# Substitutions in a minibinder against SixA

The target is the bacterial phosphohistidine phosphatase SixA.

Target sequence: MRLFIVQHGNALPKEVDPERGLSESGKQDVANVAAFLTRGNVQVEWIFHSGKKRAWETAELFRECLIGDGHFDERDGIAPLDPVVPVVKEIQNLSKDTMFVGHLPFVGKLVAHLITGNEDIGVVSFTPGTVVCLERDENEIWSVAWVVRPELLKSLN

Starting binder sequence: SATENDLDDMMDEEDADDSPASEKDQYERLKKYVSTPEFDRAYEEYRRLRRANNAAVREGASERERERRNAEYRRARRNLIDVILRLQ

In silico complex, binder last:
């Protein structure tokens, strides 16, 4: 079973957009990552986002990775400063490949907790638009399968 | 170290809650990135103007007064972020 943990793309400053939607460069970065994952046949059955405009807009760009009539939903509990343990407990009962689109520090702490058991031990260097793929084995042990940051794709072109 | 995006995300979560306990938590969290007199001054100005902006809504201030306080608050918020990014 795979999890895809996403930091939303670069957002406009509050002074420019009070709702802080994605900047044009943020949209382009996320679209480039989404296209790359689609070419790699990455598929998910659920996409959750925090409901913040920047997270929702990011999740929309990953909708092409959603299978069939897969689920695309806003959910509580993945805002920047929310505790990770409740979501970790929900993940224990997940059986479907799922994407969470959220924010730092939450997404960093979620990955840290799943990998090390300690949310304060950072293991991934996130930038806006980063996708982390986690895999759970037969023994319920999580590992990082890969990390794609938008900067990686820019340097390849 | 924090990025602009990260600081905006964390500060957006706290903008409406200007209770003394919430402000202390926010201050201590931001202070971890930079601890200088310049940061302290920028934080105090931001805190003062955030309180004034929130109070305008609670007091039923005119649209013009709410816009004025909001503009002052946004400038102080931007300045605080810039101070943190520069000095961290």
């Amino acid at each position: 079973m795979r999890l895809f943990i996403v930091q939303h793309g670069n957002a406009l400053p509050k002074e420019v957009d009070p709702e802080r939607g994605l900047s044009e460069s943020g949209k382009q970065d996320v679209a480039n990552v989404a296209a790359f994952l689609t070419r790699g046949n990455v598929q998910v059955e659920w996409i959750f986002h925090s409901g913040k405009k920047r997270a929702w807009e990011t999740a929309e760009l990953f909708r092409e990775c959603l299978i069939g009539d897969g689920h695309f939903d806003e959910r509580d509990g993945i805002a920047p400063l929310d505790p990770v343990v409740p979501v970790v407990k929900e993940i224990q009962n997940l059986s479907k490949d799922t994407m969470f689109v959220g924010h730092l520090p939450f997404v960093g702490k979620l990955v840290a907790h799943l990998i090390t058991g300690n949310e304060d031990i950072g293991v991934v260097s996130f930038t806006p638009g980063t996708v982390v793929c986690l895999e759970r084995d037969e023994n319920e042990i999580w590992s990082v399968a890969w990390v794609v940051r938008p900067e990686l794709l820019k340097s390849l072109n | 170290s924090a990025t602009e995006n990260d600081l905006d995300d964390m500060m957006d979560e706290e903008d409406a809650d200007d209770s003394p306990a919430s402000e202390k938590d926010q201050y201590e969290r931001l202070k971890k990135y930079v601890s200088t007199p310049e940061f302290d001054r920028a934080y105090e100005e931001y805190r003062r103007l955030r309180r004034a902006n929130n109070a305008a809504v609670r007091e039923g201030a005119s649209e013009r007064e709410r816009e004025r306080r909001n503009a002052e608050y946004r400038r102080a918020r931007r300045n605080l972020i810039d101070v943190i990014l520069r000095l961290q």

All structures and binding effects here are computed predictions, not experimental findings.

## Candidate 1: D8→E and R74→E

Q: Do D8→E and R74→E together favour or disfavour binding, compared with the starting binder?

A: They favour predicted binding, and this candidate becomes the current lead. In binder helix 1, the longer E8 still rests against target R20, but loses the salt bridge to it and nears the like charge of target E15. In helix 4, R74 lay against that same E15, whereas E74 only grazes it. These contacts do not explain the gain, and neither substitution can be credited alone.

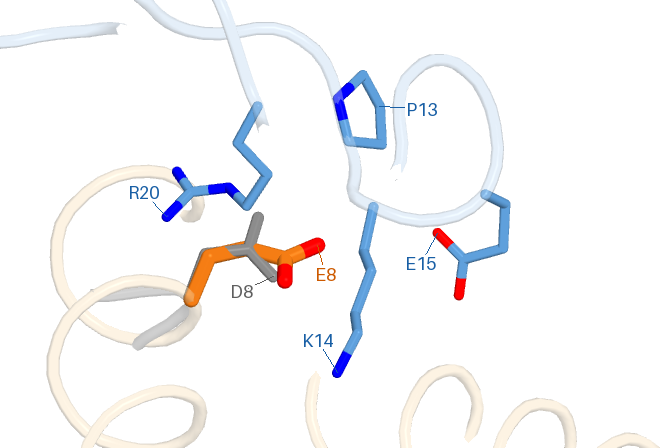
Binder D8→E, with the old side chain gray, the new one orange, and target P13, K14, E15 and R20 blue. In every panel, a dashed line is a polar contact in that particular model; some don't hold up in repeat predictions, and the text doesn't count them.

## Candidate 2: D25→K

Q: Does D25→K make the current lead a better or a worse binder?

A: A better one, by prediction, so K25 is carried forward. Neither side chain at this helix 2 position keeps a consistent contact with SixA, although binder E8 gains a hydrogen bond to the backbone of target K14. The benefit may be indirect.

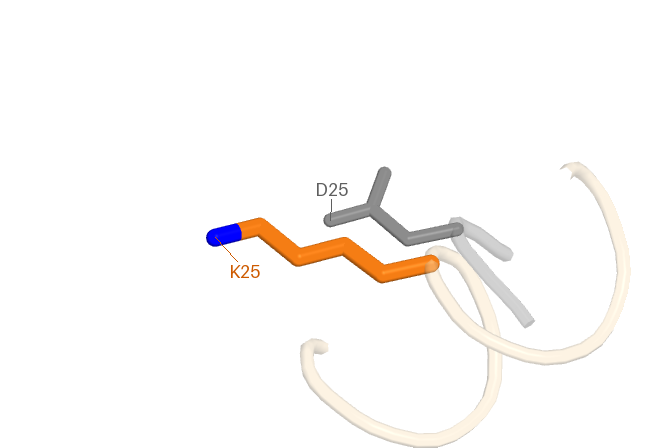
Binder D25→K, with no target residue near enough to draw.

## Candidate 3: D9→Y and E74→H

Q: Suppose the current lead acquires D9→Y and E74→H. Which way does binding move?

A: Steeply downward in the prediction, and neither is kept. In helix 1, binder D9 hydrogen-bonds to target H8 and H103 and forms salt bridges with target R20 and R54. Y9 instead lies against target L104, and the binder sits differently. H74 loses E74's light touch on target K14 and E15. Removing a small carboxylate from a basic pocket is the likelier cause, though the pair leaves that unproven.

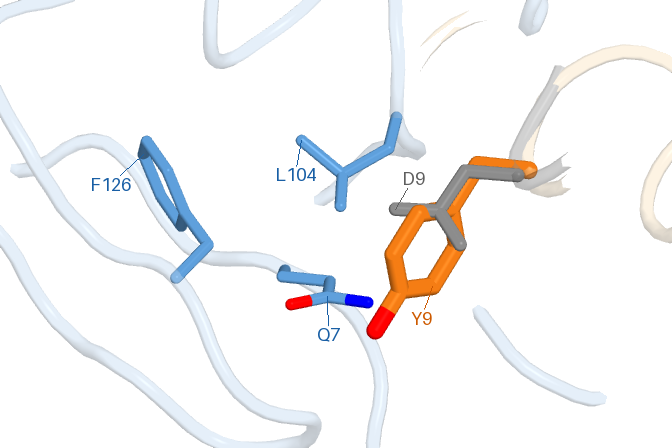
Binder D9→Y with target Q7, L104 and F126, the earlier binder overlaid on the new pose.

## Candidate 4: E14→F

Q: Does E14→F, in the loop after binder helix 1, improve or worsen binding?

A: It greatly worsens predicted binding, so E14 stays. The glutamate leans on target L81, which might seem a good partner for an aromatic ring. Yet the F14 binder cannot be placed reliably, leaving no new contacts to interpret.

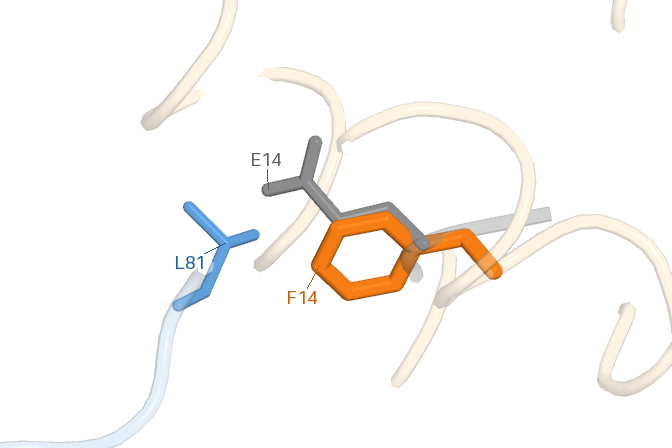
Binder E14→F beside target L81.

## Candidate 5: Y73→E

Q: Is binding favoured or disfavoured by Y73→E in binder helix 4?

A: Neither, by prediction, and the current lead stands. Y73 only brushes target K14, and E73 has no lasting partner. Elsewhere, salt bridges form from binder D12 to target K52 and R54, and from binder E13 to target K14. Meanwhile, binder N5 and E8 each lose a hydrogen bond, and binder M10 leaves target L81. The gains and losses may cancel.

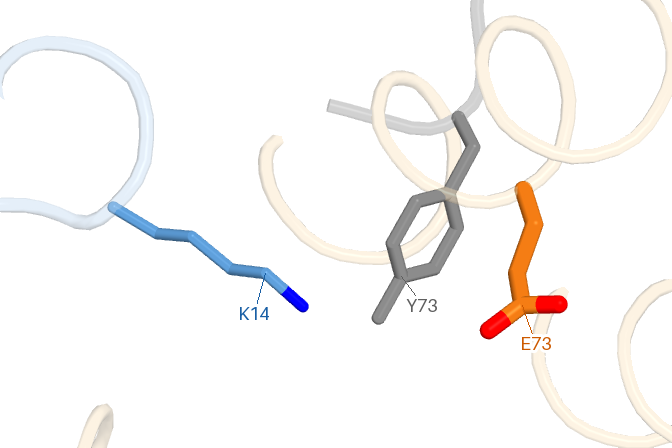
Binder Y73→E beside target K14.

## Candidate 6: E14→L

Q: Would you expect a better or a worse binder from E14→L?

A: A worse binder is predicted, so it is set aside. L14 rests on target L81 as E14 does, but hydrogen bonds vanish from binder N5 to target N10 and from binder E8 to the target K14 backbone. Taken with the phenylalanine result, this suggests that glutamate offers something beyond packing, perhaps its charge.

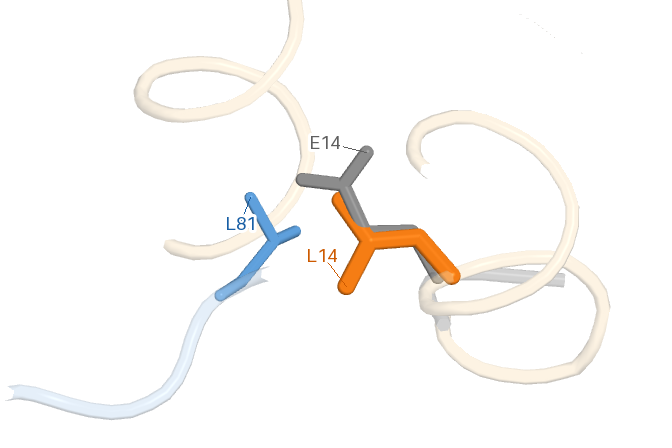
Binder E14→L beside target L81.

## Candidate 7: E13→I

Q: If the current lead takes E13→I in the same loop, where does binding go?

A: Far downward, as modelled, and E13 stays. It forms a salt bridge with target K52 and lies against target P80 and L81; isoleucine retains only P80. Binder D12 swaps its salt bridge from target K14 to target R54, and binder E8 loses its backbone hydrogen bond. A β-branched side chain may suit this loop's shape poorly.

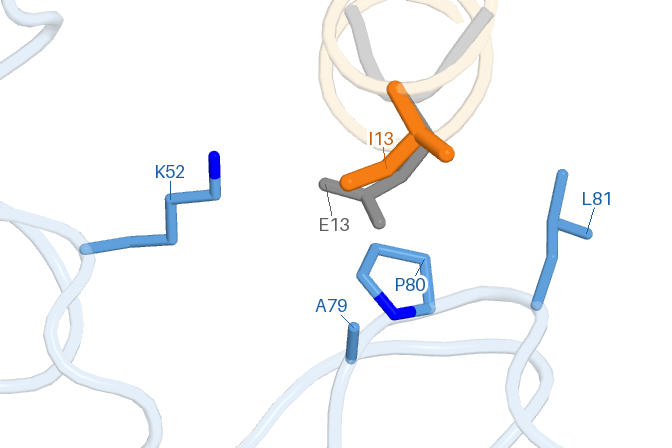
Binder E13→I with target K52, A79, P80 and L81.

## Candidate 8: E13→Y

Q: Does E13→Y in the binder improve or worsen binding?

A: It worsens predicted binding severely and is dropped. Where E13 meets target K52, P80 and L81, the tyrosine variant has no trustworthy bound arrangement. The ring may be hard to accommodate, but no contacts can confirm that.

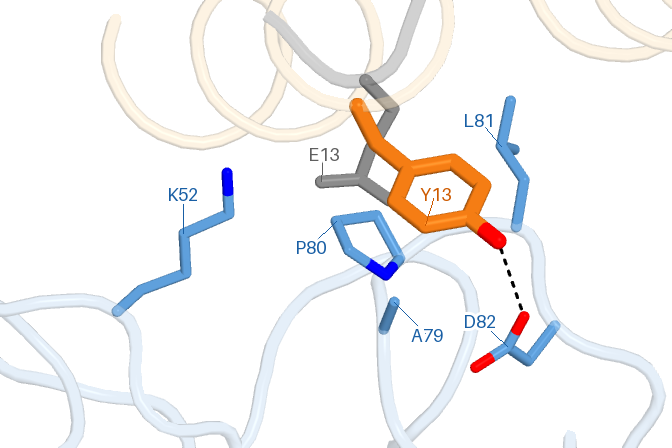
Binder E13→Y with target K52, A79, P80, L81 and D82.

## Candidate 9: E8→D and E63→R

Q: Do the binder substitutions E8→D and E63→R favour or disfavour binding?

A: They are predicted to do neither, and the current lead is unchanged. The shorter D8 stays against target R20 but lacks the salt bridge that E8 makes there in the current lead, as well as its hydrogen bond to the target K14 backbone. Position 63, in helix 4, has no regular target partner either way. Position 8 appears to accept either acid.

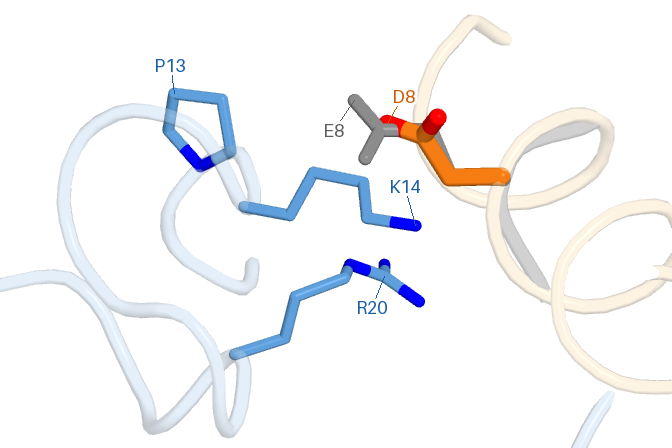
Binder E8→D with target P13, K14 and R20.

## Candidate 10: E13→P

Q: Does E13→P turn the current lead into a better or a worse binder?

A: A better binder, in the prediction, and it becomes the current lead. Binder P13 gives up target K52, P80 and L81 to rest on target K14. Binder D12 releases that lysine and forms salt bridges with target K52 and R54. Isoleucine also lost the bridge from position 13, so that loss alone cannot decide the outcome. Proline restricts the backbone and may hold the loop in a shape that presents D12 well.

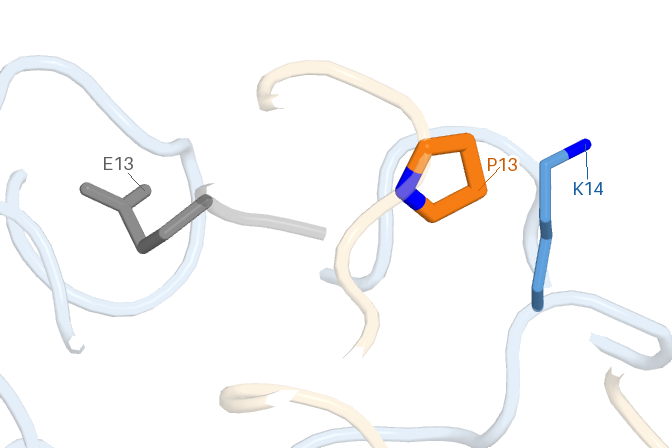
Binder E13→P beside target K14, the earlier binder overlaid on the new pose.

## Candidate 11: D6→Y

Q: Imagine D6→Y in binder helix 1. In which direction does binding move?

A: Sharply downward, by prediction, so D6 remains. The aspartate hydrogen-bonds to target Q7 while touching target L104. Tyrosine lies across target L104 and P105 without that bond. Binder M10 also loses target P105, and binder E74 loses a salt bridge to target K14. Although binder N5 gains contacts, added packing seems a poor replacement for a small, well-placed polar group.

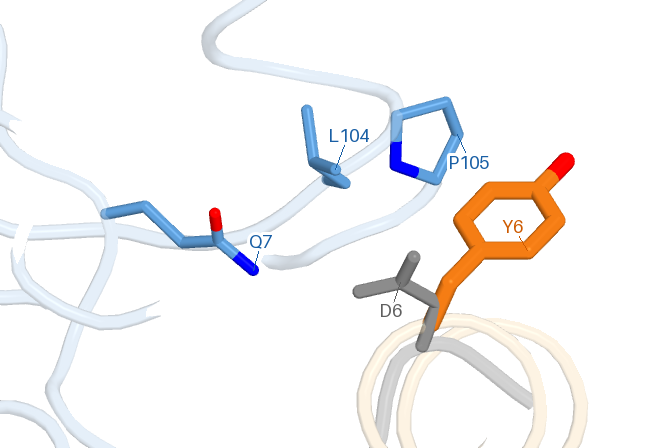
Binder D6→Y with target Q7, L104 and P105.

## Candidate 12: E8→W and Q26→Y

Q: Is binding improved or worsened when the binder takes E8→W and Q26→Y?

A: Predicted binding is far worse, and both are discarded. In the current lead, E8 pairs with target R20, and Q26 in helix 2 sits against target L81. With both aromatics, the binder finds no dependable placement. Added bulk or lost charge could be responsible, and neither position can be singled out.

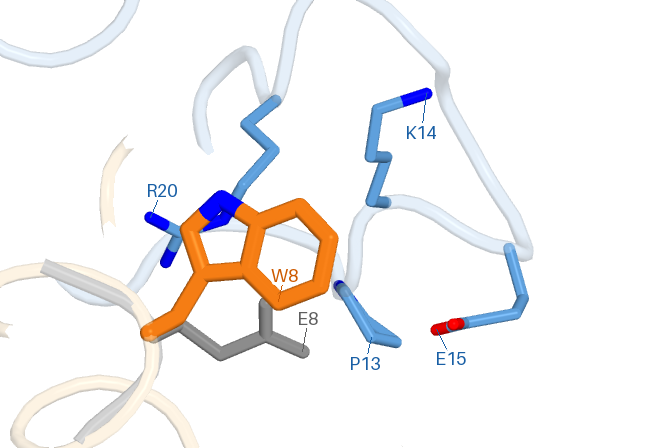
Binder E8→W with target P13, K14, E15 and R20, the variant overlaid on the earlier pose.

## Candidate 13: N5→M

Q: Does N5→M in binder helix 1 favour or disfavour binding?

A: It strongly disfavours modelled binding, so N5 is retained. Its amide hydrogen-bonds to the backbone of target A11. Methionine touches target H8, N10 and P128 but cannot replace that bond. Binder D9 also loses its packing against target H103, and binder D15 its salt bridge to target K52. Again, a specific polar contact appears to outweigh extra nonpolar surface.

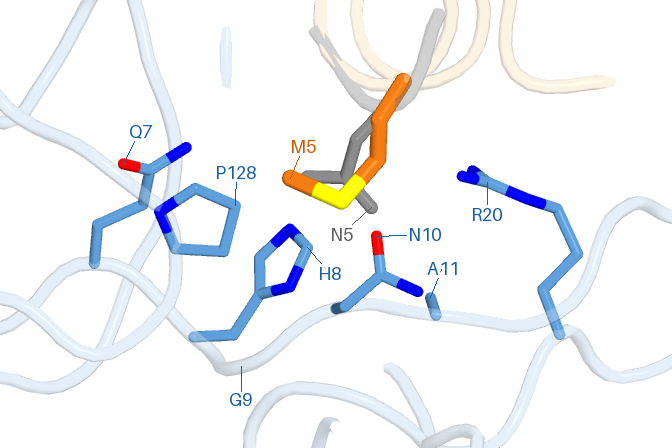
Binder N5→M with nearby target residues including H8, N10, A11 and P128.

## Candidate 14: R29→E

Q: Is the binder better or worse with R29→E in helix 2?

A: Better, as predicted, and E29 joins the current lead. Both side chains lie against target L81 and P105, but glutamate adds a salt bridge to target K109. Reversing the charge plausibly suits that lysine while preserving the packing, even though binder K32 now brings a positive charge near it.

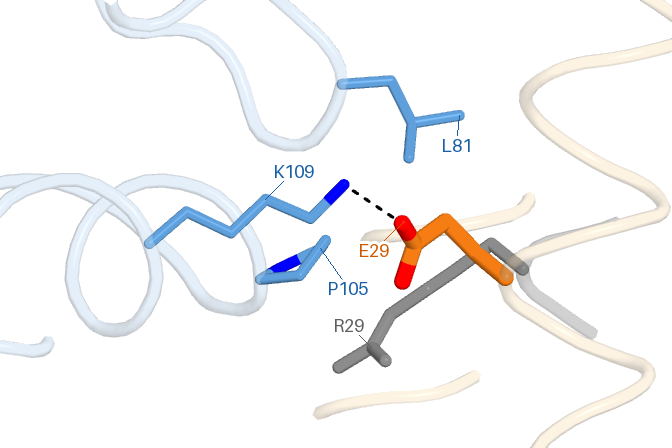
Binder R29→E with target L81, P105 and K109.

## Candidate 15: E14→Q

Q: Give the current lead E14→Q. Which way does binding shift?

A: Downward, in the prediction, so E14 stays. In the current lead it forms a salt bridge with target K52, which Q14 hardly reaches. Glutamine has nearly the same size and shape, so charge is the likely difference. That fits leucine and phenylalanine too, both being uncharged.

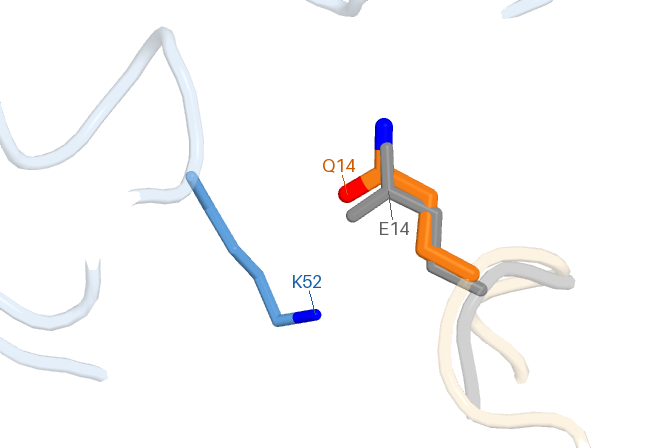
Binder E14→Q beside target K52.

## Candidate 16: R78→K

Q: Does R78→K in binder helix 4 improve or worsen binding?

A: Neither; it looks neutral in the prediction, and R78 is kept. Lysine preserves the salt bridge to target E15 and also lies against it, while binder E8 loses its bridge to target R20. Either positive side chain seems adequate here.

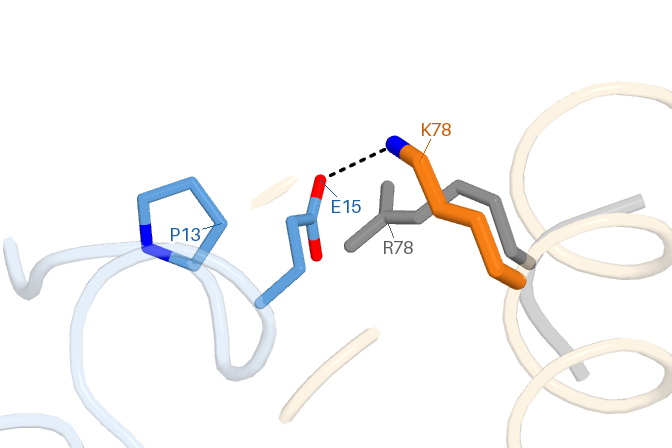
Binder R78→K with target P13 and E15.

## The resulting design

Candidate 14 is the best overall. It carries D8→E, E13→P, D25→K, R29→E and R74→E, has a confidently modelled interface, and is predicted to bind far better than the starting design.

Final binder sequence: SATENDLEDMMDPEDADDSPASEKKQYEELKKYVSTPEFDRAYEEYRRLRRANNAAVREGASERERERRNAEYERARRNLIDVILRLQ

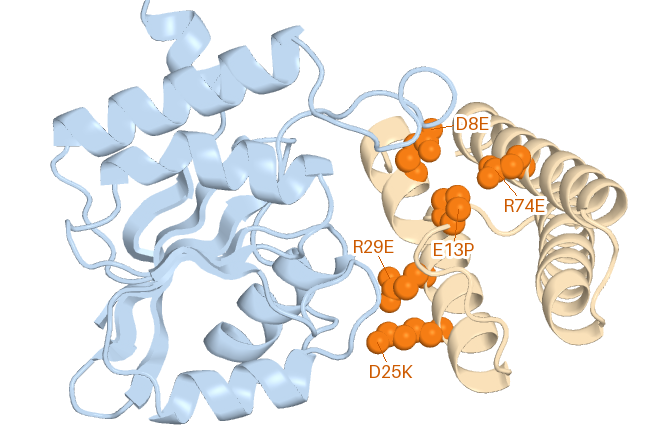
The whole final complex, with the target pale blue, the binder pale orange, and side chains that differ from the start as orange spheres.

## What SixA wants from a binder

The predictions favour small polar side chains on binder helix 1: N5 for the backbone of target A11, D6 for target Q7, and D9 for the pocket of target H8, R20, R54 and H103. Binder position 8 appears to take either acid beside target R20.

In the following binder loop, they favour proline at 13 and a negative charge at 14. Binder D12, E14 and D15 all pair with target K52, and D12 also reaches target R54.

On binder helix 2, they favour glutamate at 29, which covers target L81 and P105 while pairing with target K109. Lysine is preferred over aspartate at binder position 25, and in the final complex it hydrogen-bonds to the target L81 backbone. Binder helix 4 looks more tolerant, accepting tyrosine or glutamate at 73 and arginine or lysine at 78.

The predictions argue against neutralising binder E14, placing isoleucine or tyrosine at 13, or trading the polar residues at 5, 6 and probably 9 for larger hydrophobic ones. This surface appears to reward matched charges and well-placed hydrogen bonds more than added bulk.